# Substitutions in a minibinder against a Desulfobulbales STAS/SEC14 domain-containing protein

The target was a STAS/SEC14 domain-containing protein from Desulfobulbales.

Target sequence: MDVRFDIDKEHKIITGVVSGALHRDVLLNMLAQLRIISSNNTGYNLLFDLRQTSLKSSQMHMYQVIDVLSSIVDLKEQLGDKIAHVAPDSEDRVEHALKIGALANIRGLNYEVFTDRDLAWKWLRE

Starting minibinder: DDDDSDERDRRRRIKRAAIEAMFDIALELRRRVPKDDRELLKEIYELLKELKEAYRSKDASTDDVEKAAARVFDIFDQMQ

In silico complex, binder last:
Amino acid sequence: MDVRFDIDKEHKIITGVVSGALHRDVLLNMLAQLRIISSNNTGYNLLFDLRQTSLKSSQMHMYQVIDVLSSIVDLKEQLGDKIAHVAPDSEDRVEHALKIGALANIRGLNYEVFTDRDLAWKWLRE
Amino acid sequence: DDDDSDERDRRRRIKRAAIEAMFDIALELRRRVPKDDRELLKEIYELLKELKEAYRSKDASTDDVEKAAARVFDIFDQMQ
């Protein structure tokens, strides 16, 4: 499982590129790194690129997602107004991502799901 | 931006996905709750009933969705 961050200072976007099997503890570790990065680059919009990840539903059931979302909410004051989630382009992964996005919006996050990274990038710059 | 039909459709899809996500969580809560905790089991049963009705109504209000979410998160917190 790999996470890489890229910081675009021109457009004020932090991109997290994740690869490998998704599970709760890996995502919480990624968010711990994001806390540090976003404290040094405050007010940046956020792009999660998850297109190179795999998912078994038992590993990231909505029950496990609650803690991950709470960690993002805890960072809200350091982040910009928009969070883009780029999911792999399959029915399974899009359905799963839409549930995450819906829960995120209930928690007060402006969170949008895409399968096209260029469209996500455009939305973050709007 | 404003009240165009695309934004209304998006808001409806978000509410429906939220209800589905909360239903998934509530089912898992039911699986995990101790079988002898009758009050919590009853609370989860009532939550599942409410979520099922909200899913079928198509007109669930934002308040209804937020109220259900608060109950889901409260039960989740109790079980940690």

All structures and binding effects here were computed, so read them as predictions rather than measurements.

## 1. T62L + D74A

It seemed that T62L + D74A, placed in the starting binder, favored predicted binding. Both sites lay in helix 3 and had lacked steady target contacts. L62 now grazed the target's I106, while A74 stayed clear. Binder A18 gained packing against target A102 and binder F76 against target D67, though binder A69 loosened its hold on I106. The binder may have settled differently, but neither substitution could be credited alone. This became the working design.

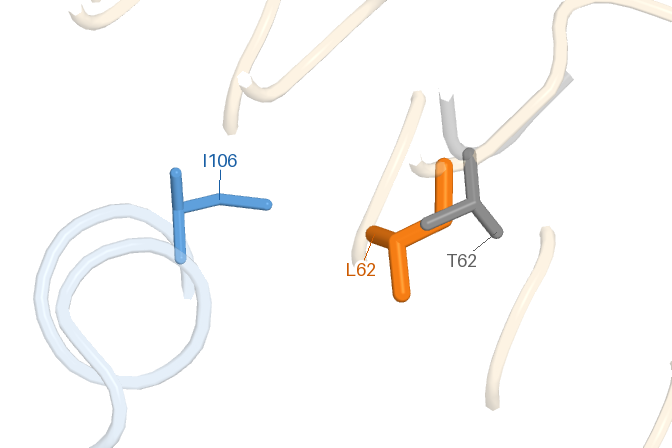
T62L beside target I106, with the old side chain gray, the new one orange and target residues blue. Only one of the repeated predictions is pictured each time, with dashes for its possible hydrogen bonds; the text goes by what most predictions agree on, which may be fewer bonds.

## 2. D24V + E28Y + F73M

Where D24V + E28Y + F73M was made, predicted affinity fell steeply, and the binder could not be placed reliably. In helix 1, D24 had lain against the target's M62 and formed a salt bridge with its K99, while E28 touched target Y63. F73, in helix 3, had covered target I66 and R107. Valine cannot form a salt bridge, which offered one possible cause. The working design stayed.

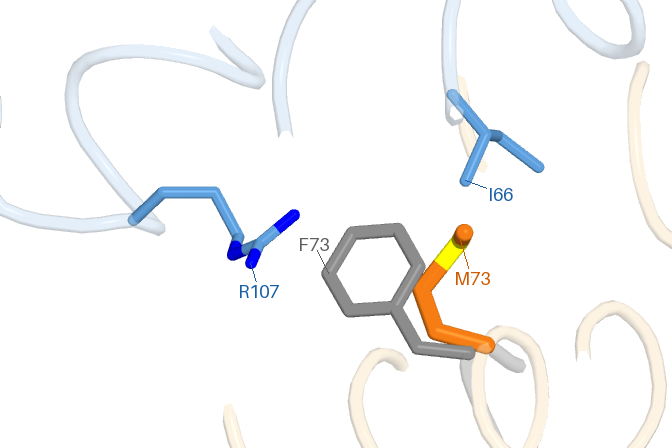
F73M with target I66 and R107, the variant overlaid on the earlier design's pose.

## 3. F76E

One would expect the F76E variant to bind much more weakly than the working design. The phenylalanine in helix 3 had rested against the target's Y63, I66 and D67. Glutamate kept only the I66 packing and brought a negative charge close to D67, and binder Q80 lost its hydrogen bond to Y63. Lost ring packing and charge repulsion probably both contributed. F76 was retained.

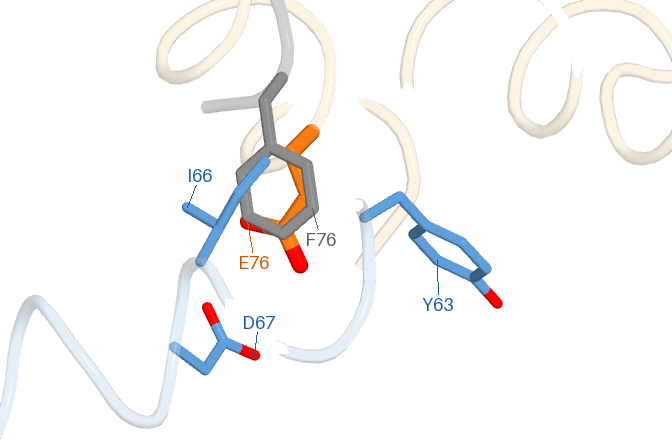
F76E with target Y63, I66 and D67.

## 4. R10L + E66D

Consider R10L + E66D. Relative to the working design, predicted affinity was sharply lowered. R10 in helix 1 had formed a salt bridge with the target's E112, and E66 in helix 3 had leaned on its I106. Neither the uncharged leucine nor the shorter aspartate held a steady contact.

Helix 1 also appeared to shift: binder I14 and A18 left the target's A102/I106 patch, while A17 and E20 settled against its L98/K99 region. Either lost anchor could have been responsible, and both substitutions were dropped.

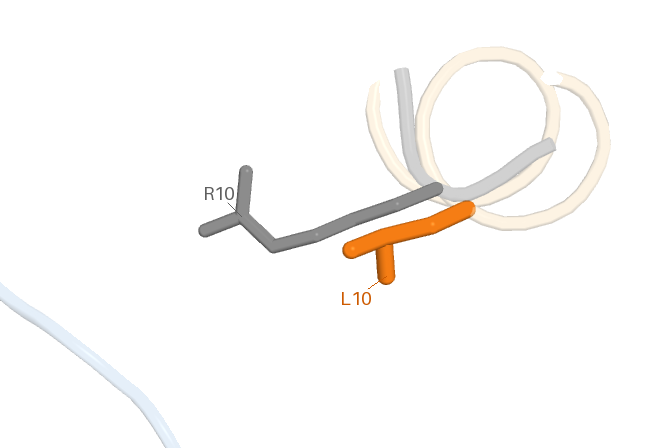
R10L, with the old binder overlaid on the new pose and no target residue close enough to draw.

## 5. A69L

Once A69L was made, the modeled interaction was strengthened. The alanine in helix 3 had only brushed the target's I106, whereas leucine reached L103, I106 and R107. It likely filled spare room between those hydrophobic side chains and the arginine's nonpolar stem. Binder R10 also gained a hydrogen bond to target N105, while binder A21 lost its packing with target M62. A69L joined the working design.

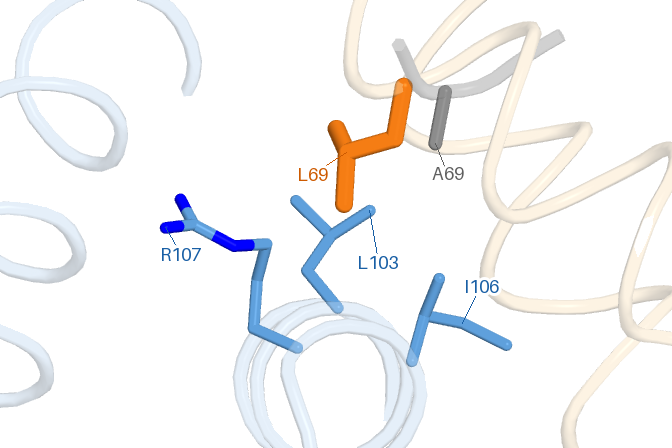
A69L with target L103, I106 and R107.

## 6. A21G + K35P + F76H

For predicted binding, A21G + K35P + F76H was about neutral. A21 in helix 1 had nestled against the target's K99 and L103, while glycine only skimmed M62 and K99. Binder position 35, in a loop, had no steady contact either way. H76 kept packing against target Y63 and I66, though not D67, suggesting that a smaller ring could do much of phenylalanine's job. None was carried forward.

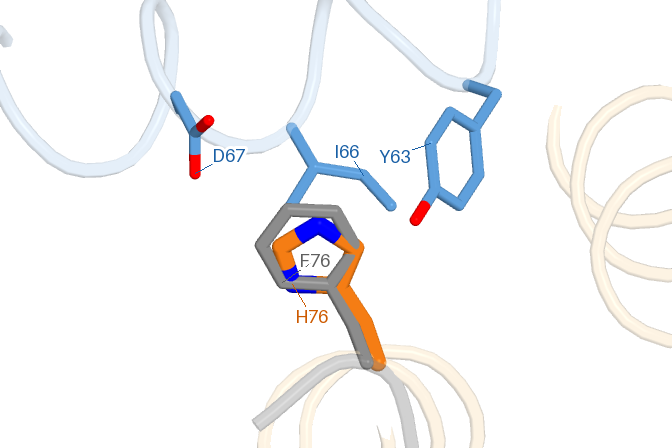
F76H with target Y63, I66 and D67.

## 7. I14S + A21D + L29Y

It seemed that I14S + A21D + L29Y was highly unfavorable to predicted binding, with no dependable pose emerging. All were helix 1 interface sites: I14 had met the target's A102, N105 and I106, A21 its K99 and L103, and L29 its Y63. Serine removed hydrophobic bulk, aspartate put charge at a snug site, and tyrosine needed more room. Any of these might have disrupted the fit, so the working design stood.

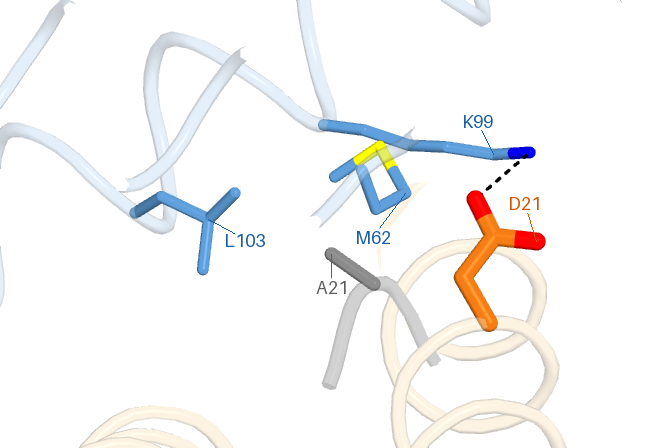
A21D with target M62, K99 and L103.

## 8. A17N + E66K + F76Y

Where A17N + E66K + F76Y was made, modeled affinity climbed. Y76 preserved the ring's packing against the target's Y63, I66 and D67, and added a hydrogen bond to D67. In helix 1, N17 rested on target L98, where alanine had only brushed L98, K99 and A102. K66 touched target I106 as glutamate had, suggesting that side-chain reach mattered more than charge for that contact. Binder A21 also regained target M62.

The new hydrogen bond was an attractive explanation, but F76Y was never tested alone. All three entered the working design.

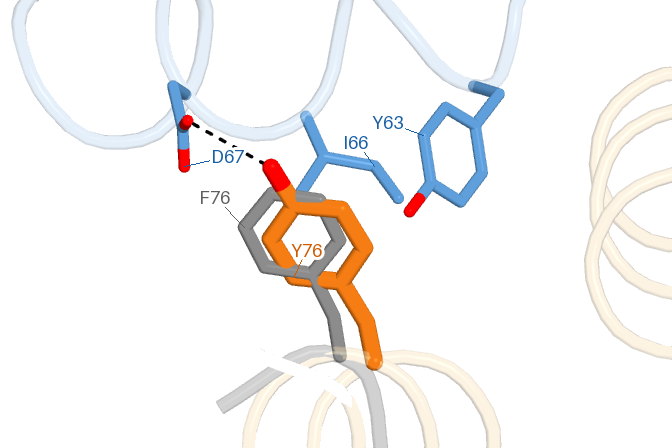
F76Y with target Y63, I66 and D67.

## 9. I25V + L29I + Y76Q

One would expect the I25V + L29I + Y76Q variant to bind more weakly than the working design. In helix 1, V25 still met the target's M62, Y63 and I66, and I29 still met Y63. Q76 touched Y63 and hydrogen-bonded to its backbone, but gave up I66 and D67. Binder L69 also lost target L103, and Q80 its bond to Y63. Removing the ring seemed the likeliest cause, though it was not isolated. The candidate was set aside.

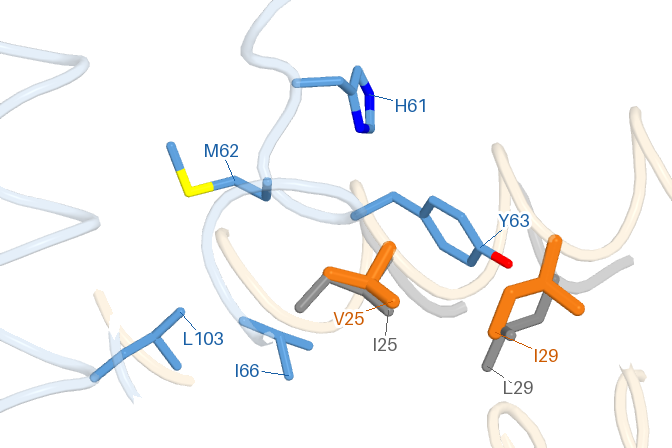
I25V + L29I with target H61, M62, Y63, I66 and L103.

## 10. E20A + Y45D

Consider E20A + Y45D. Predicted affinity was neither appreciably raised nor lowered. Position 20 in helix 1 only grazed the target's K99 with either side chain, and position 45 in helix 2 made no steady contact. Binder E28 gained packing with target M62 and hydrogen bonds to the M62 and Y63 backbone, while the binder's A21 lost M62 and its Q80 lost the bond to Y63. These shifts may have offset each other. Neither substitution was kept.

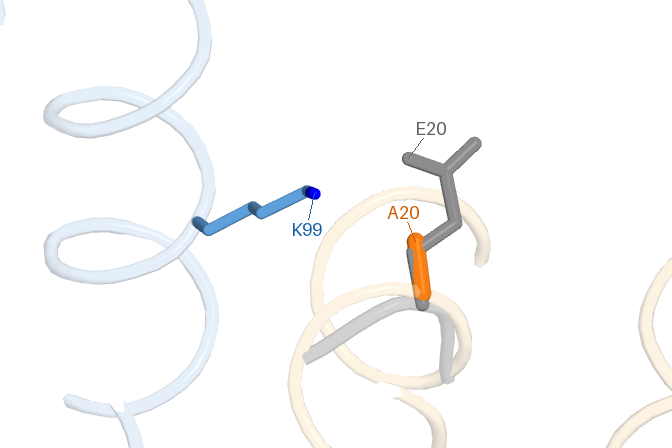
E20A beside target K99.

## 11. K15G

Once K15G was made, the predicted interaction remained much as in the working design. Neither residue at this helix 1 position touched the target steadily. Glycine generally destabilizes helices, but no such cost showed in the binding prediction. K15 stayed.

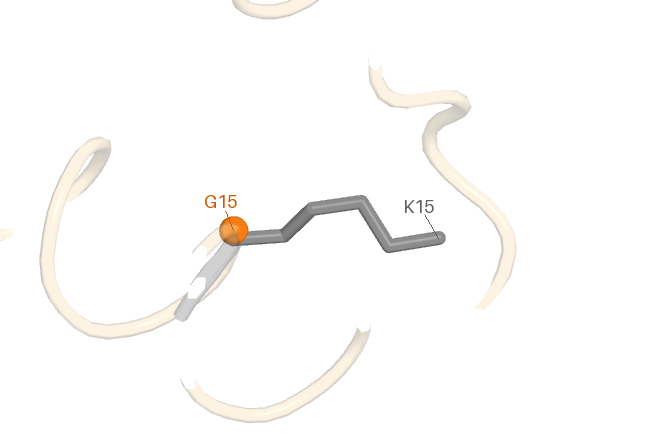
K15G, with no target residue close enough to draw.

## 12. N17K + L40I + A68L

For modeled binding, N17K + L40I + A68L was essentially neutral. Where N17 had met only the target's L98, lysine also reached K99 and A102 and formed a salt bridge with E95. Binder positions 40 (helix 2) and 68 (helix 3) stayed off the interface, and the contacts of E28, A21 and Q80 shifted as in candidate 10. The salt bridge brought no net gain, perhaps because water competes well for such pairs. The working design was unchanged.

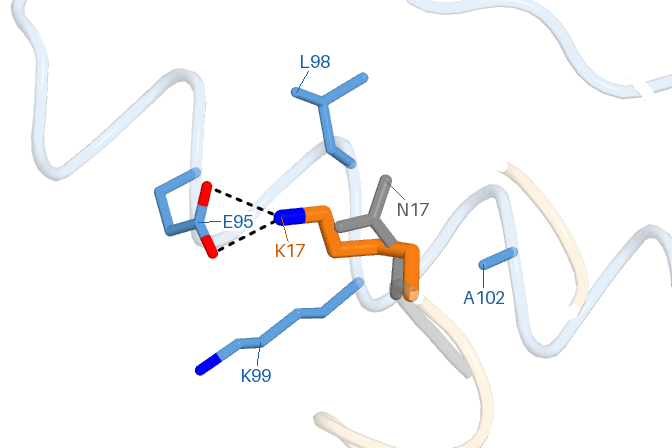
N17K with target E95, L98, K99 and A102.

## 13. V72A

It seemed that V72A was inconsequential for predicted binding. This helix 3 position had no steady target contact before or after. Binder I25 lost its packing against target Y63 without evident cost, possibly because other binder residues still surrounded that ring. V72 was retained.

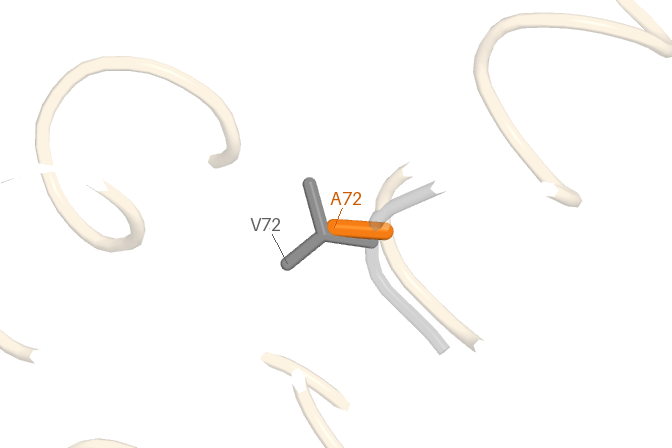
V72A, with no target residue near enough to show.

## 14. D6A + A60P

Where D6A + A60P was made, computed affinity was roughly preserved. Both sites, in helix 1 and a loop respectively, stayed out of steady contact. Binder R10 lost its hydrogen bond to target N105, which suggested that this bond contributed little. Neither substitution was adopted.

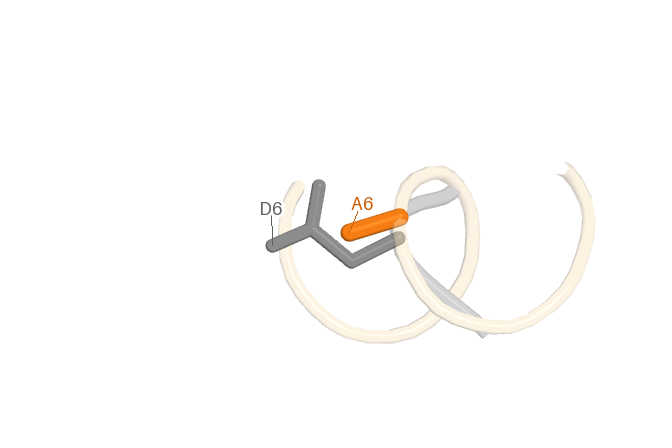
D6A, with no target residue within drawing range.

## 15. R56K

One would expect the R56K variant to bind about as tightly as the working design. The swap conserved positive charge at a helix 2 site where neither side chain engaged the target, so there was probably little to change. R56 stayed.

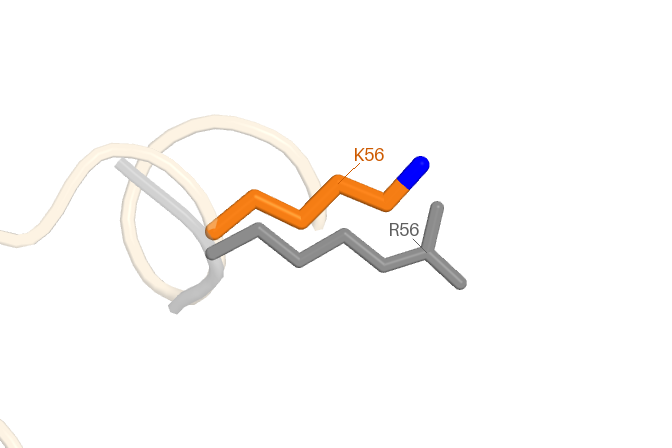
R56K, with no target residue close enough to appear.

## 16. E20A + A21G + F73I

Consider E20A + A21G + F73I. Predicted affinity stayed about level with the working design. A20 brushed the target's K99 as glutamate had. G21 traded alanine's packing against target M62, K99 and L103 for glancing contact with M62 and K99. I73 kept target R107 but lost I66. The contacts did not explain why this thinner packing cost so little. None was carried forward.

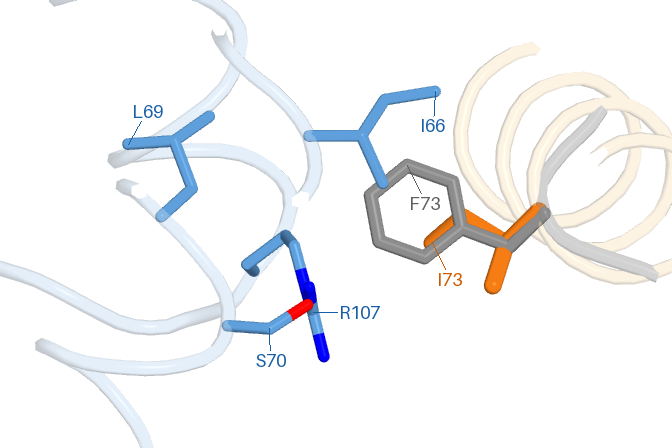
F73I with target I66, L69, S70 and R107.

## 17. I14F + E28I + Y76E

Once I14F + E28I + Y76E was made, the predicted interaction was severely undermined. F14 kept the target's A102 but lost N105. I28 retained target Y63 and exchanged H61 for Q59 and M60. E76 touched Y63, but lost the I66 packing and set a like charge beside D67, its former hydrogen-bond partner. Binder R10 also let go of target N105 and E112, and binder A18 of A102.

The echo of candidate 3 pointed to glutamate at 76, although the helix 1 substitutions may have added to the damage. The candidate was dropped.

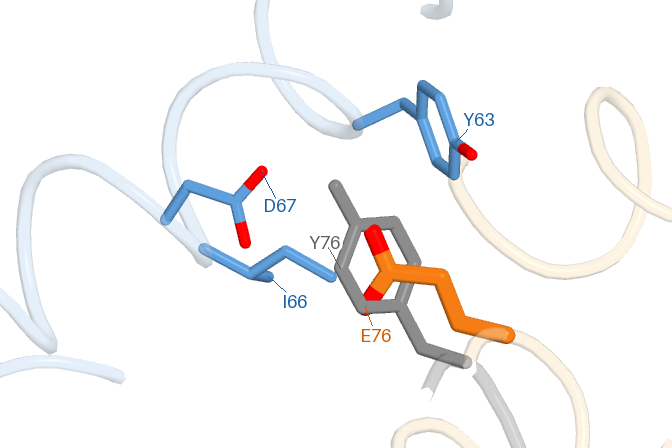
Y76E with target Y63, I66 and D67.

## 18. A18G + F73I + Y76H

For predicted binding, A18G + F73I + Y76H made little difference. A18 in helix 1 had fitted against the target's A102 and I106, while glycine only skimmed those and L103. I73 again held target R107 alone. H76 kept target Y63 and I66 but lost D67, hydrogen bond included. This suggested that the ring mattered more than tyrosine's hydroxyl. The working design stayed.

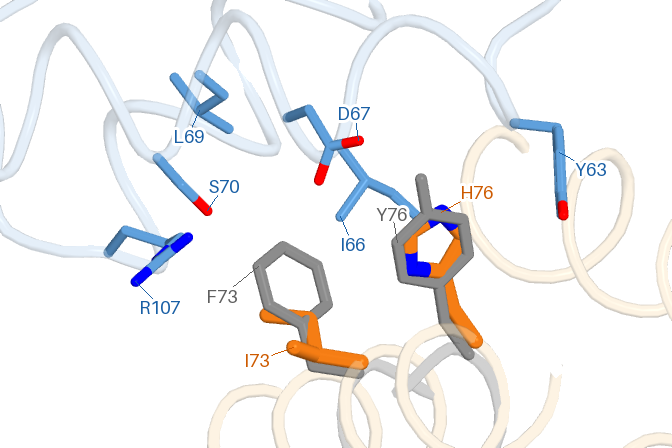
Y76H + F73I with target Y63, I66, D67, L69, S70 and R107.

## The best design and what the target wants

Candidate 8 was the best overall, carrying A17N + T62L + E66K + A69L + D74A + F76Y. It had a confidently modeled interface and was predicted to bind far better than the starting binder.

Final sequence: DDDDSDERDRRRRIKRNAIEAMFDIALELRRRVPKDDRELLKEIYELLKELKEAYRSKDASLDDVKKALARVFAIYDQMQ

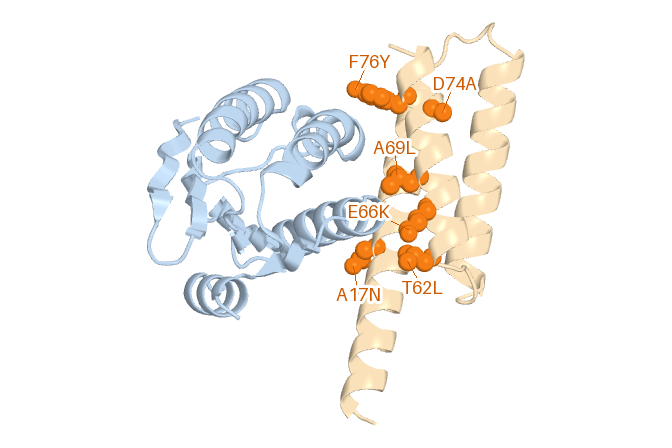
The whole final complex, with the target pale blue, the binder pale orange and side chains that differ from the start as orange spheres.

The predictions favored a largely nonpolar face built from binder helices 1 and 3. The clearest preferences were leucine over alanine at 69, against target L103, I106 and R107, and a ring at 76, against target Y63 and I66. Tyrosine there could also bond to target D67, while phenylalanine and histidine were serviceable.

Other preferences rested on combined substitutions and were less certain. The models favored small residues at binder 18 and 21, aliphatic ones at 14, 25 and 29, phenylalanine or isoleucine at 73, and a side chain at 66 long enough to reach target I106. They also favored keeping binder R10 paired with target E112, and binder D24 with target K99. Binder positions 17 and 20 were permissive, and the helix 2 and loop substitutions had little apparent effect.

Above all, the predictions argued against glutamate at binder 76, beside the target's D67. More tentatively, they disfavored glutamine there, aspartate at 21 or 66, serine or phenylalanine at 14, and removing either salt bridge.